Computed redesign of a minibinder for thialysine N-epsilon-acetyltransferase

The target was thialysine N-epsilon-acetyltransferase isoform X1 from Nematostella vectensis.

Target sequence: MGDLKSDPGMSSCQFRIRLASADDCEAIHHFIKQLSEDVKMAPGSLQTTAQGLRRDKDYFECLFAEARIPGTAADHPVTWKPVGCVIYLFAFSVYFGRQLNVILVYTDPHYRGKGIGRALMKTVAETATANGIRQVMWTTAESNKSAISFYKSFGATSTPRHRFTLMSEALTLLTEEPEDARFWRENDPICIKNTQPINHTLNGTRCNAHVETDRKRNDRKEVHTKPDENNNILFARK

Starting binder, 69 residues: MSLMARARALLAAAAGLAPDDFSVRIRLYPALVEYAPSDDGRMAVRGTFVLDRETDDGEILRFSATVER

The predicted pose of the binder on its target:
Amino acid sequence: MGDLKSDPGMSSCQFRIRLASADDCEAIHHFIKQLSEDVKMAPGSLQTTAQGLRRDKDYFECLFAEARIPGTAADHPVTWKPVGCVIYLFAFSVYFGRQLNVILVYTDPHYRGKGIGRALMKTVAETATANGIRQVMWTTAESNKSAISFYKSFGATSTPRHRFTLMSEALTLLTEEPEDARFWRENDPICIKNTQPINHTLNGTRCNAHVETDRKRNDRKEVHTKPDENNNILFARK
Amino acid sequence: MSLMARARALLAAAAGLAPDDFSVRIRLYPALVEYAPSDDGRMAVRGTFVLDRETDDGEILRFSATVER
């Protein structure tokens, strides 16, 4: 794309990309809000907050793009304006092993066409390969034809799939016992607590030596309840 | 070769790791990558990359390298 050429230095802006930390969660959430408005999510439907992102920062990684803003007076310090980000997960494919799952790419509309979005995606790809990860995956709405064309220009391939979501009310209903159900109950609950643990880690679900075995007596399988991957909303600008 | 691949070569050598050691105890990430127009009309790129290596006793050893194009 013509705007991706950086030969004329006067037409390009100075920017940087860095790994975000918990201290960036307000700015990250600002981009999430901007994206939600750009894709016209229903008012009030956005469920995340900056505080929630800070609490849950171990669930995601974020690369943050900032544009350099020259000072307005001599000796004034350079400032850096947040202008975009990419959010991704370290994930695992049962078929391909470790992967990065990109769940958000956003560039401020006033800074599009300057190579920032491409630099963000390139940095994701470099992060994957530098860590021995050979797959980066994401989704986009089928109606977003320009984004699809853009991703295919990287050599990305796509396969349509149904994405199912069990939202909070339906999710809760699935956990409920049937009305009038007559179930026998075990008097002897699963007795793993207060054993002699060798190592206990509950953050990140790491547990040692059979202290986390939870058993149900009637053929019911325990349902894994993990936050699902909502449709990734990716806006890549060249 | 990308900046991050060049940085990984330096960082792995500094950490005493084989070039193809991708253990989950090793994490490499971009701390900062700067893009600036240069006088010749190209984009100058300078990156600072970090390798964290977790030892067997749980200590984190951190190595840093800056490379540029």
């Amino acid at each position: 794309m013509g705007d991706l050429k950086s030969d004329p230095g006067m037409s390009s802006c100075q920017f940087r990309i860095r790994l975000a930390s918990a201290d960036d969660c307000e700015a990250i959430h600002h981009f999430i809000k901007q994206l939600s408005e750009d894709v016209k999510m229903a008012p009030g439907s956005l469920q995340t907050t900056a505080q929630g992102l800070r609490r849950d920062k171990d669930y995601f990684e974020c690369l943050f793009a900032e544009a350099r803003i020259p000072g307005t007076a001599a000796d004034h310090p350079v400032t850096w304006k947040p202008v975009g980000c990419v959010i991704y997960l370290f994930a695992f494919s049962v078929y391909f092993g470790r992967q990065l799952n990109v769940i958000l790419v956003y560039t401020d509309p006033h800074y599009r066409g300057k190579g920032i979005g491409r630099a963000l995606m390139k940095t994701v790809a470099e992060t994957a390969t530098a860590n021995g990860i050979r797959q980066v995956m994401w989704t986009t709405a089928e109606s977003n034809k320009s984004a699809i064309s853009f991703y295919k220009s990287f050599g990305a391939t796509s396969t349509p799939r149904h994405r199912f979501t069990l939202m909070s009310e339906a999710l809760t209903l699935l956990t409920e016992e049937p009305e009038d159900a007559r179930f026998w109950r075990e008097n002897d609950p699963i007795c793993i607590k207060n054993t002699q643990p060798i190592n206990h880690t509950l953050n990140g679900t790491r547990c040692n030596a059979h202290v986390e075995t939870d058993r149900k007596r009637n053929d019911r399988k325990e349902v894994h309840t993990k936050p699902d991957e909502n449709n990734n909303i990716l806006f890549a600008r060249k | 070769m990308s900046l991050m691949a060049r940085a990984r070569a330096l960082l792995a050598a500094a950490a005493g790791l084989a070039p193809d050691d991708f253990s989950v105890r090793i994490r490499l990430y971009p701390a900062l990558v700067e893009y600036a127009p240069s006088d010749d009309g190209r984009m100058a790129v300078r990156g600072t990359f970090v390798l964290d290596r977790e030892t067997d006793d749980g200590e984190i050893l951190r190595f840093s390298a800056t490379v540029e194009r």

Every structure and every effect on binding reported here was computed, not measured.

Step 1. Leucine in place of Met4 was combined with glutamate in place of Leu32. Binder Met4, on the first helix, packed on target Glu126, Thr127 and Ala130; binder Leu32, on the first strand, lay against target Arg16. The pair is expected to hurt binding badly, so the starting design remained the working design. The model gave no reliable placement for the variant. Glutamate could in principle attract Arg16, so charge at that residue does not explain the result.

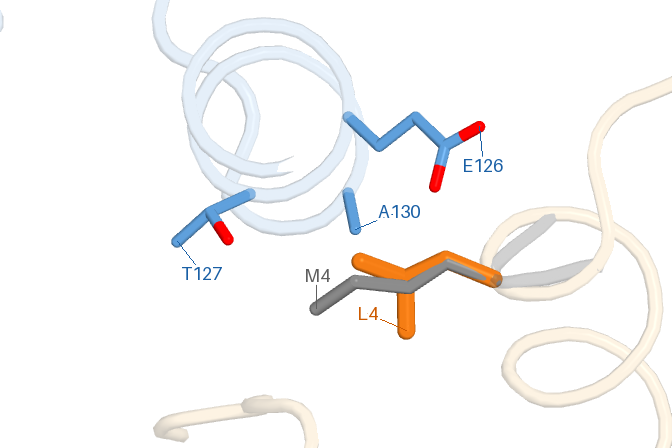
Leucine in place of Met4 (old side chain gray, new one orange), laid onto the earlier pose, with target residues Glu126, Thr127 and Ala130 in blue. Throughout, dashed lines are the polar contacts of just the one model drawn; only those that persist from model to model count as bonds in the text.

Step 2. Methionine in place of Arg8 was combined with tyrosine in place of Arg42. The side chain of binder Arg8, on the first helix, hydrogen-bonded to the backbone of target Ala130 and packed on that residue; Arg42, on the second strand, had no lasting contact with the target. Binding is expected to suffer, and neither replacement was kept. The placement was again unreliable. One plausible factor is that methionine's nonpolar side chain cannot replace arginine's hydrogen bond, though the change at position 42 may have contributed.

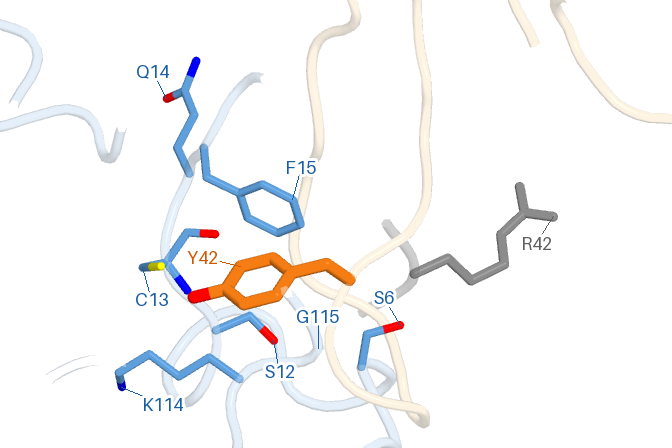
Tyrosine in place of Arg42, laid onto the earlier pose, with target residues Ser6, Ser12, Cys13, Gln14, Phe15, Lys114 and Gly115.

Step 3. Valine in place of Leu28 was combined with glutamate in place of Pro37, both on the first strand. The backbone of binder Leu28 hydrogen-bonded to target Asn131, while Pro37 packed on target Ser12, Cys13 and Gln14. Together they are expected to help greatly, and both entered the working design. Val28 kept the backbone bond and also packed on target Ala130, whereas Glu37 had no steady contact. The binder shifted: Arg27 exchanged its salt bridge with target Glu61 for packing on target Phe90. The nonpolar contact between Val28 and Ala130 may be part of the gain, but the two replacements were not separated.

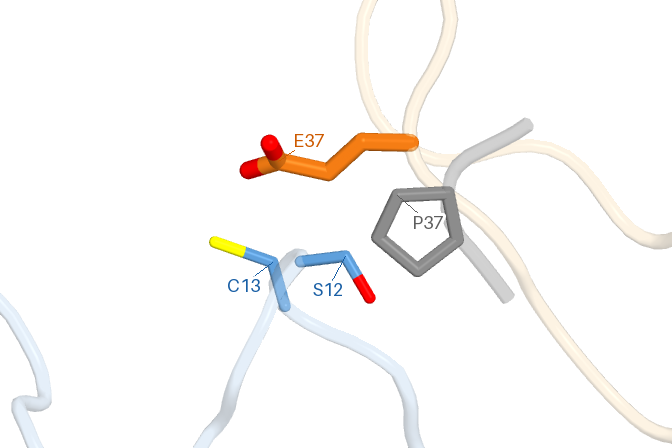
Glutamate in place of Pro37, with the old binder laid onto the new pose and target residues Ser12 and Cys13 drawn.

Step 4. Alanine in place of Arg42 was combined with glutamine in place of Asp52, both on the second strand. In the shifted pose, binder Arg42 packed on target Phe15 and its side chain hydrogen-bonded to the backbone of target Lys114; Asp52 formed a salt bridge with target Arg220. Little change is expected either way, and the working design stood. Ala42 still touched Phe15, but Gln52 touched nothing steadily. The lost polar contacts may contribute little, or the accompanying shift may have offset them.

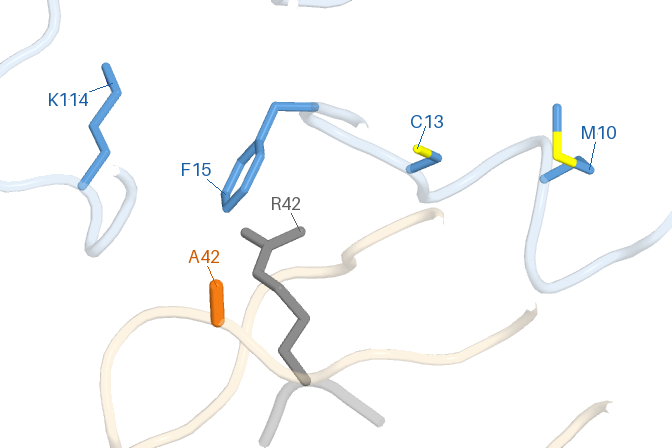
Alanine in place of Arg42, with target residues Met10, Cys13, Phe15 and Lys114.

Step 5. Valine replaced Phe22, threonine replaced Leu61 and glycine replaced Glu68. Binder Phe22, in a loop, packed on target Ala130, Asn131 and Gly132, while its backbone hydrogen-bonded to target Arg98. Leu61, on the third strand, made only slight contact with target Lys221, Arg237 and Lys238, and Glu68 made none. The set is expected to hurt, and it was not carried forward. Val22 kept the backbone bond but lost Ala130, and Thr61 lost its slight contacts. Valine's smaller nonpolar surface is a likely contributor, though not an isolated one.

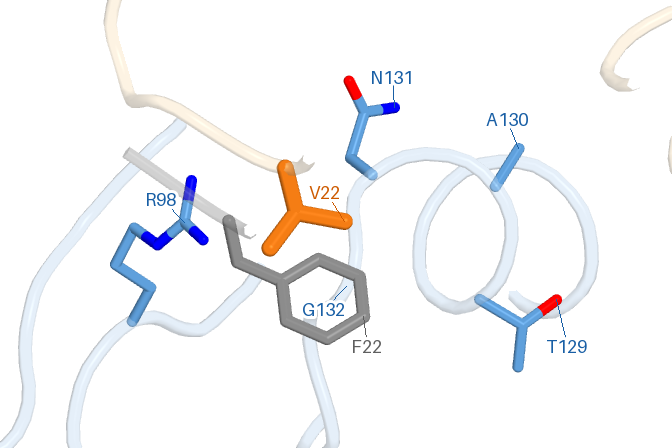
Valine in place of Phe22, with target residues Arg98, Thr129, Ala130, Asn131 and Gly132.

Step 6. Tyrosine in place of Val33 was combined with glutamine in place of Ile60. Binder Val33, on the first strand, paired backbone to backbone with target Ile17. Ile60, on the third strand, packed on target Arg220 and paired through its backbone with target Lys221. A severe loss is expected, so the working design was unchanged. Tyr33 kept its pairing, packed on target Ile17, Thr123 and Glu126, and hydrogen-bonded to Glu126. However, Gln60 lost both of its contacts, and neighboring Pro30 no longer packed on Thr123. Tyrosine's bulk may have disturbed the strand, outweighing its added contacts.

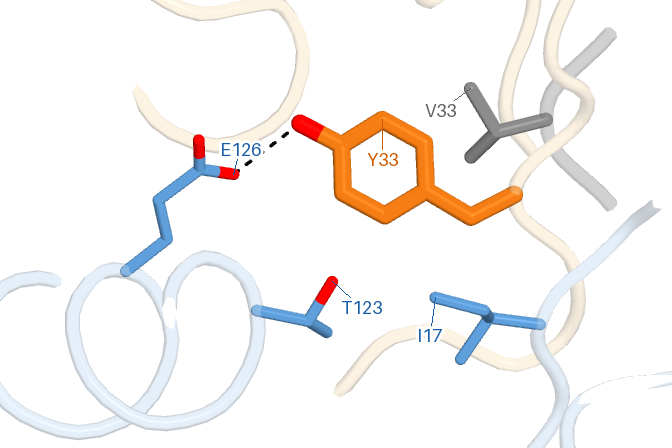
Tyrosine in place of Val33, with target residues Ile17, Thr123 and Glu126.

Step 7. Tyrosine in place of Phe22 was combined with leucine in place of Ala31. Binder Phe22 had the loop contacts described in step 5; Ala31, on the first strand, paired through its backbone with target Leu19. This combination is expected to help, and both replacements joined the working design. Tyr22 preserved every contact of the phenylalanine. Leu31 kept the backbone pairing and added side-chain packing on Leu19. That extra nonpolar contact is a reasonable, though unisolated, explanation.

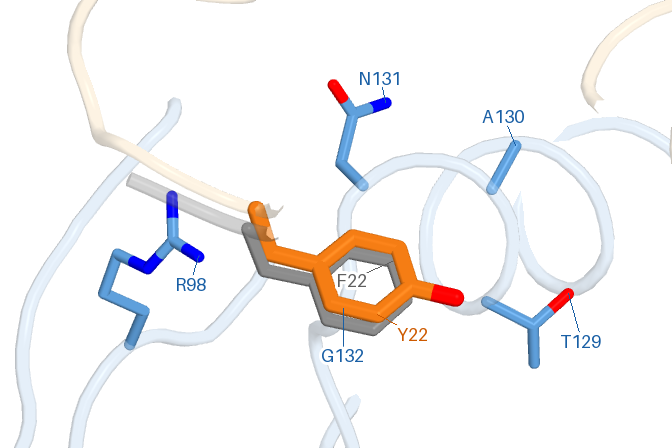
Tyrosine in place of Phe22, with target residues Arg98, Thr129, Ala130, Asn131 and Gly132.

Step 8. Lysine in place of Ile26 was combined with asparagine in place of Tyr35, both on the first strand. Binder Ile26 only grazed target Asn131. Tyr35 paired backbone to backbone with target Phe15, packed on Phe15 and Ile17, and hydrogen-bonded to target Thr123. The double change is expected to be strongly harmful, and it was dropped. No dependable placement emerged. Asparagine lacks the aromatic ring that lay against Phe15 and Ile17, which probably matters, but lysine's share is unknown.

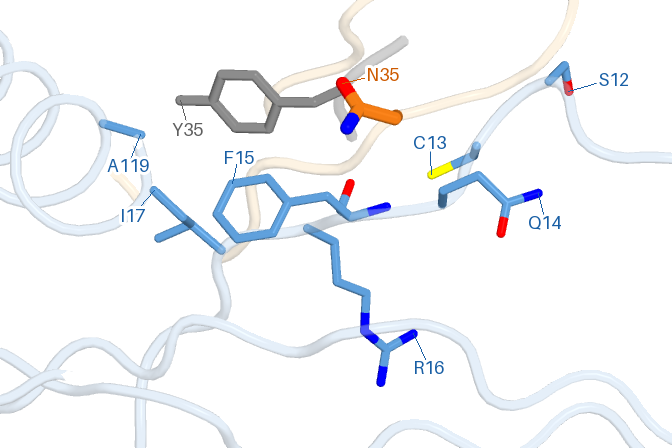
Asparagine in place of Tyr35, laid onto the earlier pose, with target residues Ser12, Cys13, Gln14, Phe15, Arg16, Ile17 and Ala119.

Step 9. Alanine in place of Val24 was combined with valine in place of Arg42. Binder Val24, in a loop, packed on target Arg98; Arg42 still held Phe15 and the backbone of Lys114. Binding is expected to stay about level, and the working design was retained. Ala24 made only slight contact with Arg98, while Val42 packed on target Phe15 and Gly115. Valine's nonpolar contact with Phe15 may compensate for the lost hydrogen bond.

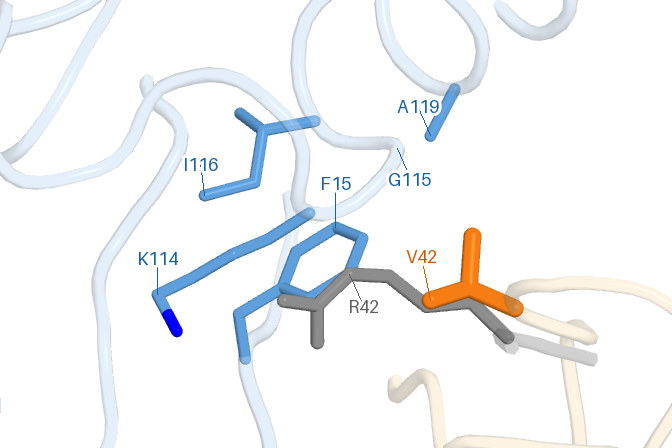
Valine in place of Arg42, with target residues Phe15, Lys114, Gly115, Ile116 and Ala119.

Step 10. Three first-strand residues changed: leucine replaced Arg27, valine replaced Pro30 and methionine replaced Leu32. Binder Arg27 packed on target Phe90, Pro30 on target Leu63 and Thr123, and Leu32 on target Arg16 and Arg18. The trio is expected to hurt a great deal, and none was kept. Leu27 made only slight contact with Phe90 and Asn131, Val30 lost Leu63, and Met32 kept both arginines. Reduced packing at positions 27 and 30 may explain part of the loss.

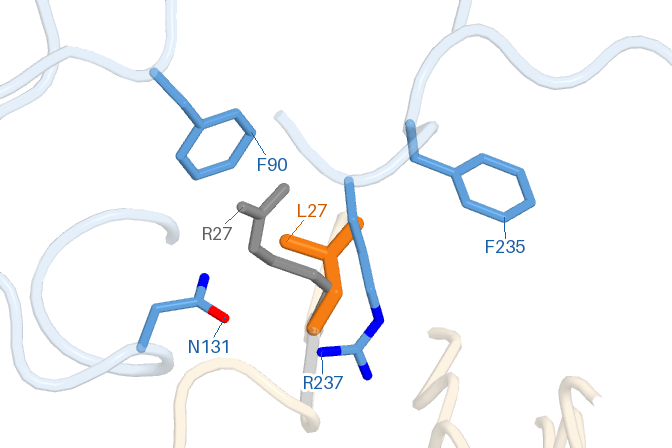
Leucine in place of Arg27, with the old binder laid onto the new pose and target residues Phe90, Asn131, Phe235 and Arg237.

Step 11. Leucine replaced Ala9, serine replaced Val24 and threonine replaced Ser64. Only binder Val24 had a steady contact, packing on target Arg98; Ala9, on the first helix, and Ser64, on the third strand, had none. The set is expected to help, and all three replacements were adopted. Ser24 merely grazed Arg98, and positions 9 and 64 still made no steady contact. After a shift in pose, binder Arg27 regained its salt bridge with target Glu61. This attraction between opposite charges may account for some of the gain, but no single replacement can be credited.

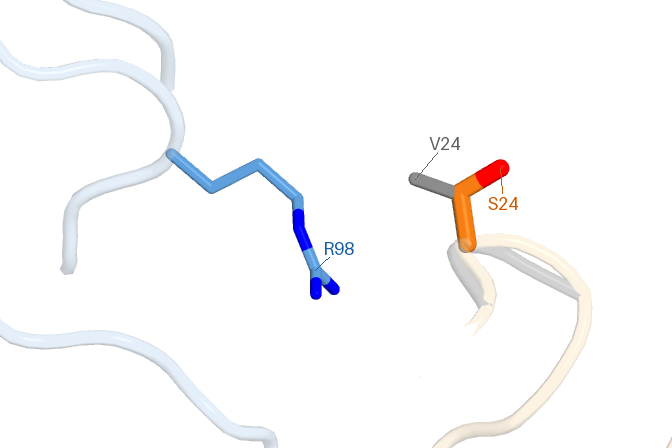
Serine in place of Val24, with the old binder laid onto the new pose and target residue Arg98.

Step 12. Leucine replaced Ala12, proline replaced Ala18 and proline replaced Arg42. Binder Ala12, on the first helix, and Ala18, in a loop, had no steady target contact; Arg42 touched Phe15 and the backbone of Lys114 as before. No clear change is expected, and the working design continued. Pro42 packed on target Phe15 and Gly115 without the hydrogen bond. Retained nonpolar contact may again have softened that loss.

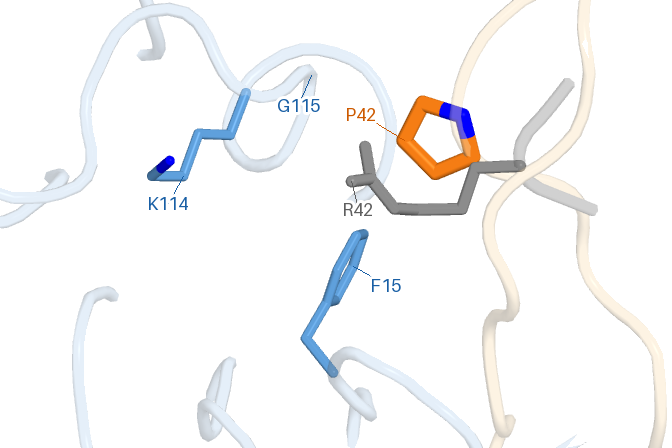
Proline in place of Arg42, with target residues Phe15, Lys114 and Gly115.

Step 13. Leucine in place of Ala12 was combined with tyrosine in place of Phe63, on the third strand. Neither original residue had a steady contact with the target. The effect is expected to be roughly neutral, and neither replacement was taken up. Both new residues also lacked steady contacts. A shift brought binder Ser24 onto target Arg98 and binder Arg27 close to target Arg237, where like charges could cancel any small benefit.

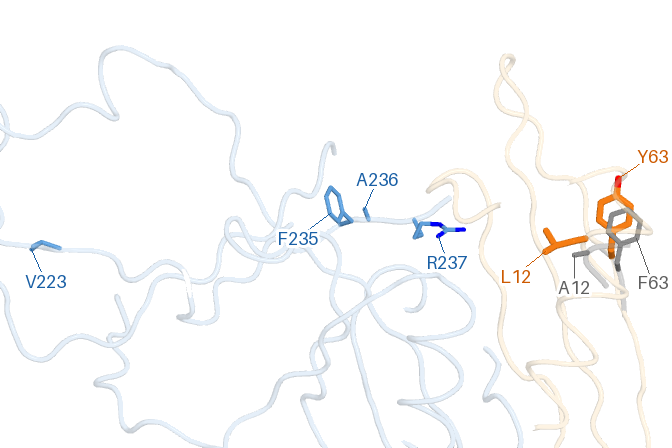
Tyrosine in place of Phe63 and leucine in place of Ala12, with target residues Val223, Phe235, Ala236 and Arg237.

Step 14. Tryptophan in place of Ile26 was combined with tyrosine in place of Leu32. Binder Ile26 grazed target Asn131, and Leu32 packed on target Arg16 and Arg18. The pair is expected to weaken binding severely, and the working design was left alone. Trp26 still only grazed Asn131, while Tyr32 kept Arg18 but lost Arg16. Binder Arg27 also lost its salt bridge with target Glu61, a loss of charge attraction that may have contributed.

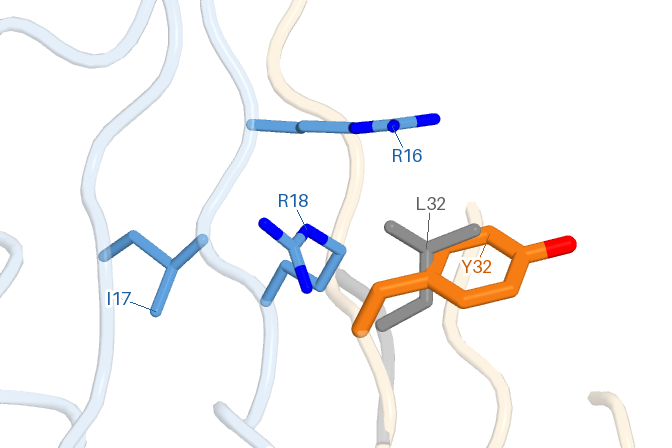
Tyrosine in place of Leu32, with target residues Arg16, Ile17 and Arg18.

Step 15. Threonine replaced Tyr22, tyrosine replaced Glu34 and glutamate replaced Arg42. Binder Tyr22 had its usual loop contacts, Glu34 packed on target Cys13, and Arg42 touched Phe15 and the backbone of Lys114. The combination is expected to hurt, and it was set aside. Tyr34 gained hydrogen bonds to target Asp7 and Arg16 and packed on Gly9, Cys13, Arg16 and Trp80. Meanwhile Thr22 lost Ala130, and Glu42 lost Phe15. The small, nonaromatic threonine may have cost more than Tyr34 gained.

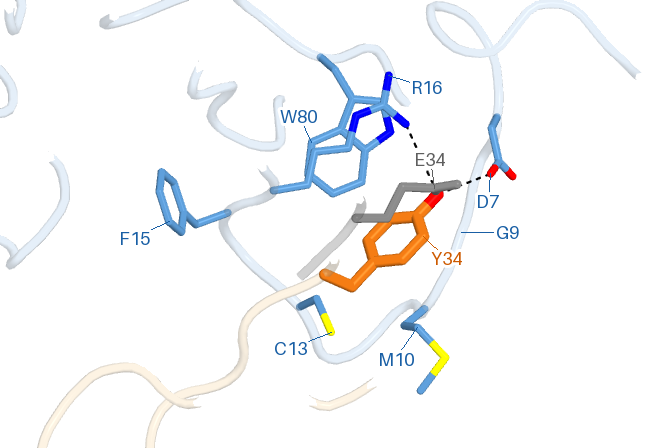
Tyrosine in place of Glu34, with target residues Asp7, Gly9, Met10, Cys13, Phe15, Arg16 and Trp80.

Step 16. Leucine in place of Ile26 was combined with glutamate in place of Leu61. Binder Ile26 grazed target Asn131, and Leu61 had no steady contact in this pose. Binding is expected to be about the same, and the working design was not altered. Leu26 still grazed Asn131, and Glu61 touched nothing steadily. With so little contact at either site, a small effect is unsurprising.

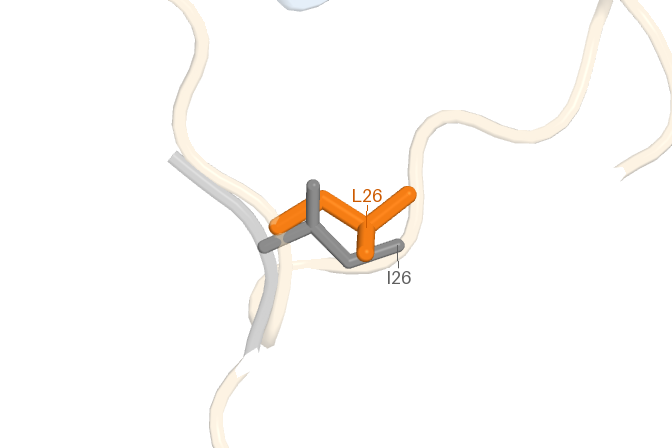
Leucine in place of Ile26, with no target residue close enough to be drawn.

The best design overall was therefore the one adopted at step 11, which is expected to bind far better than the starting design. It carries Leu9, Tyr22, Ser24, Val28, Leu31, Glu37 and Thr64.

Final binder: MSLMARARLLLAAAAGLAPDDYSSRIRVYPLLVEYAESDDGRMAVRGTFVLDRETDDGEILRFTATVER

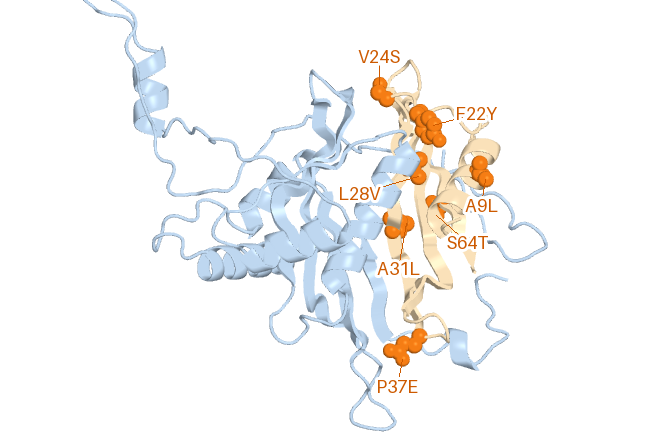
The whole final complex, with the target pale blue, the binder pale orange and the side chains that differ from the start shown as orange spheres.

The predictions favor a binder whose first strand, positions 27 to 35, lies along the target strand containing Phe15, Ile17 and Leu19. Nonpolar side chains suit binder positions 28 and 31, beside target Ala130 and Leu19. Leucine is the safest choice at position 32: glutamate, methionine and tyrosine all appeared in strongly unfavorable combinations, though never alone. Val33, Pro30 and the aromatic Tyr35 are also best kept, with the same reservation. Arginine at position 27 can pair with target Glu61 and pack on Phe90.

Around this strand, position 22 favors a large aromatic residue against target Ala130, Asn131 and Gly132; valine and threonine both came with losses. Arginine at position 8 is worth keeping for its bond to the backbone of Ala130. Position 42 is more forgiving: alanine, valine and proline accompanied little change, while tyrosine and glutamate appeared only in unfavorable sets. Position 26 accepted leucine, but lysine and tryptophan came with large losses. Because replacements were tested in groups, these preferences remain predictions, best checked one residue at a time.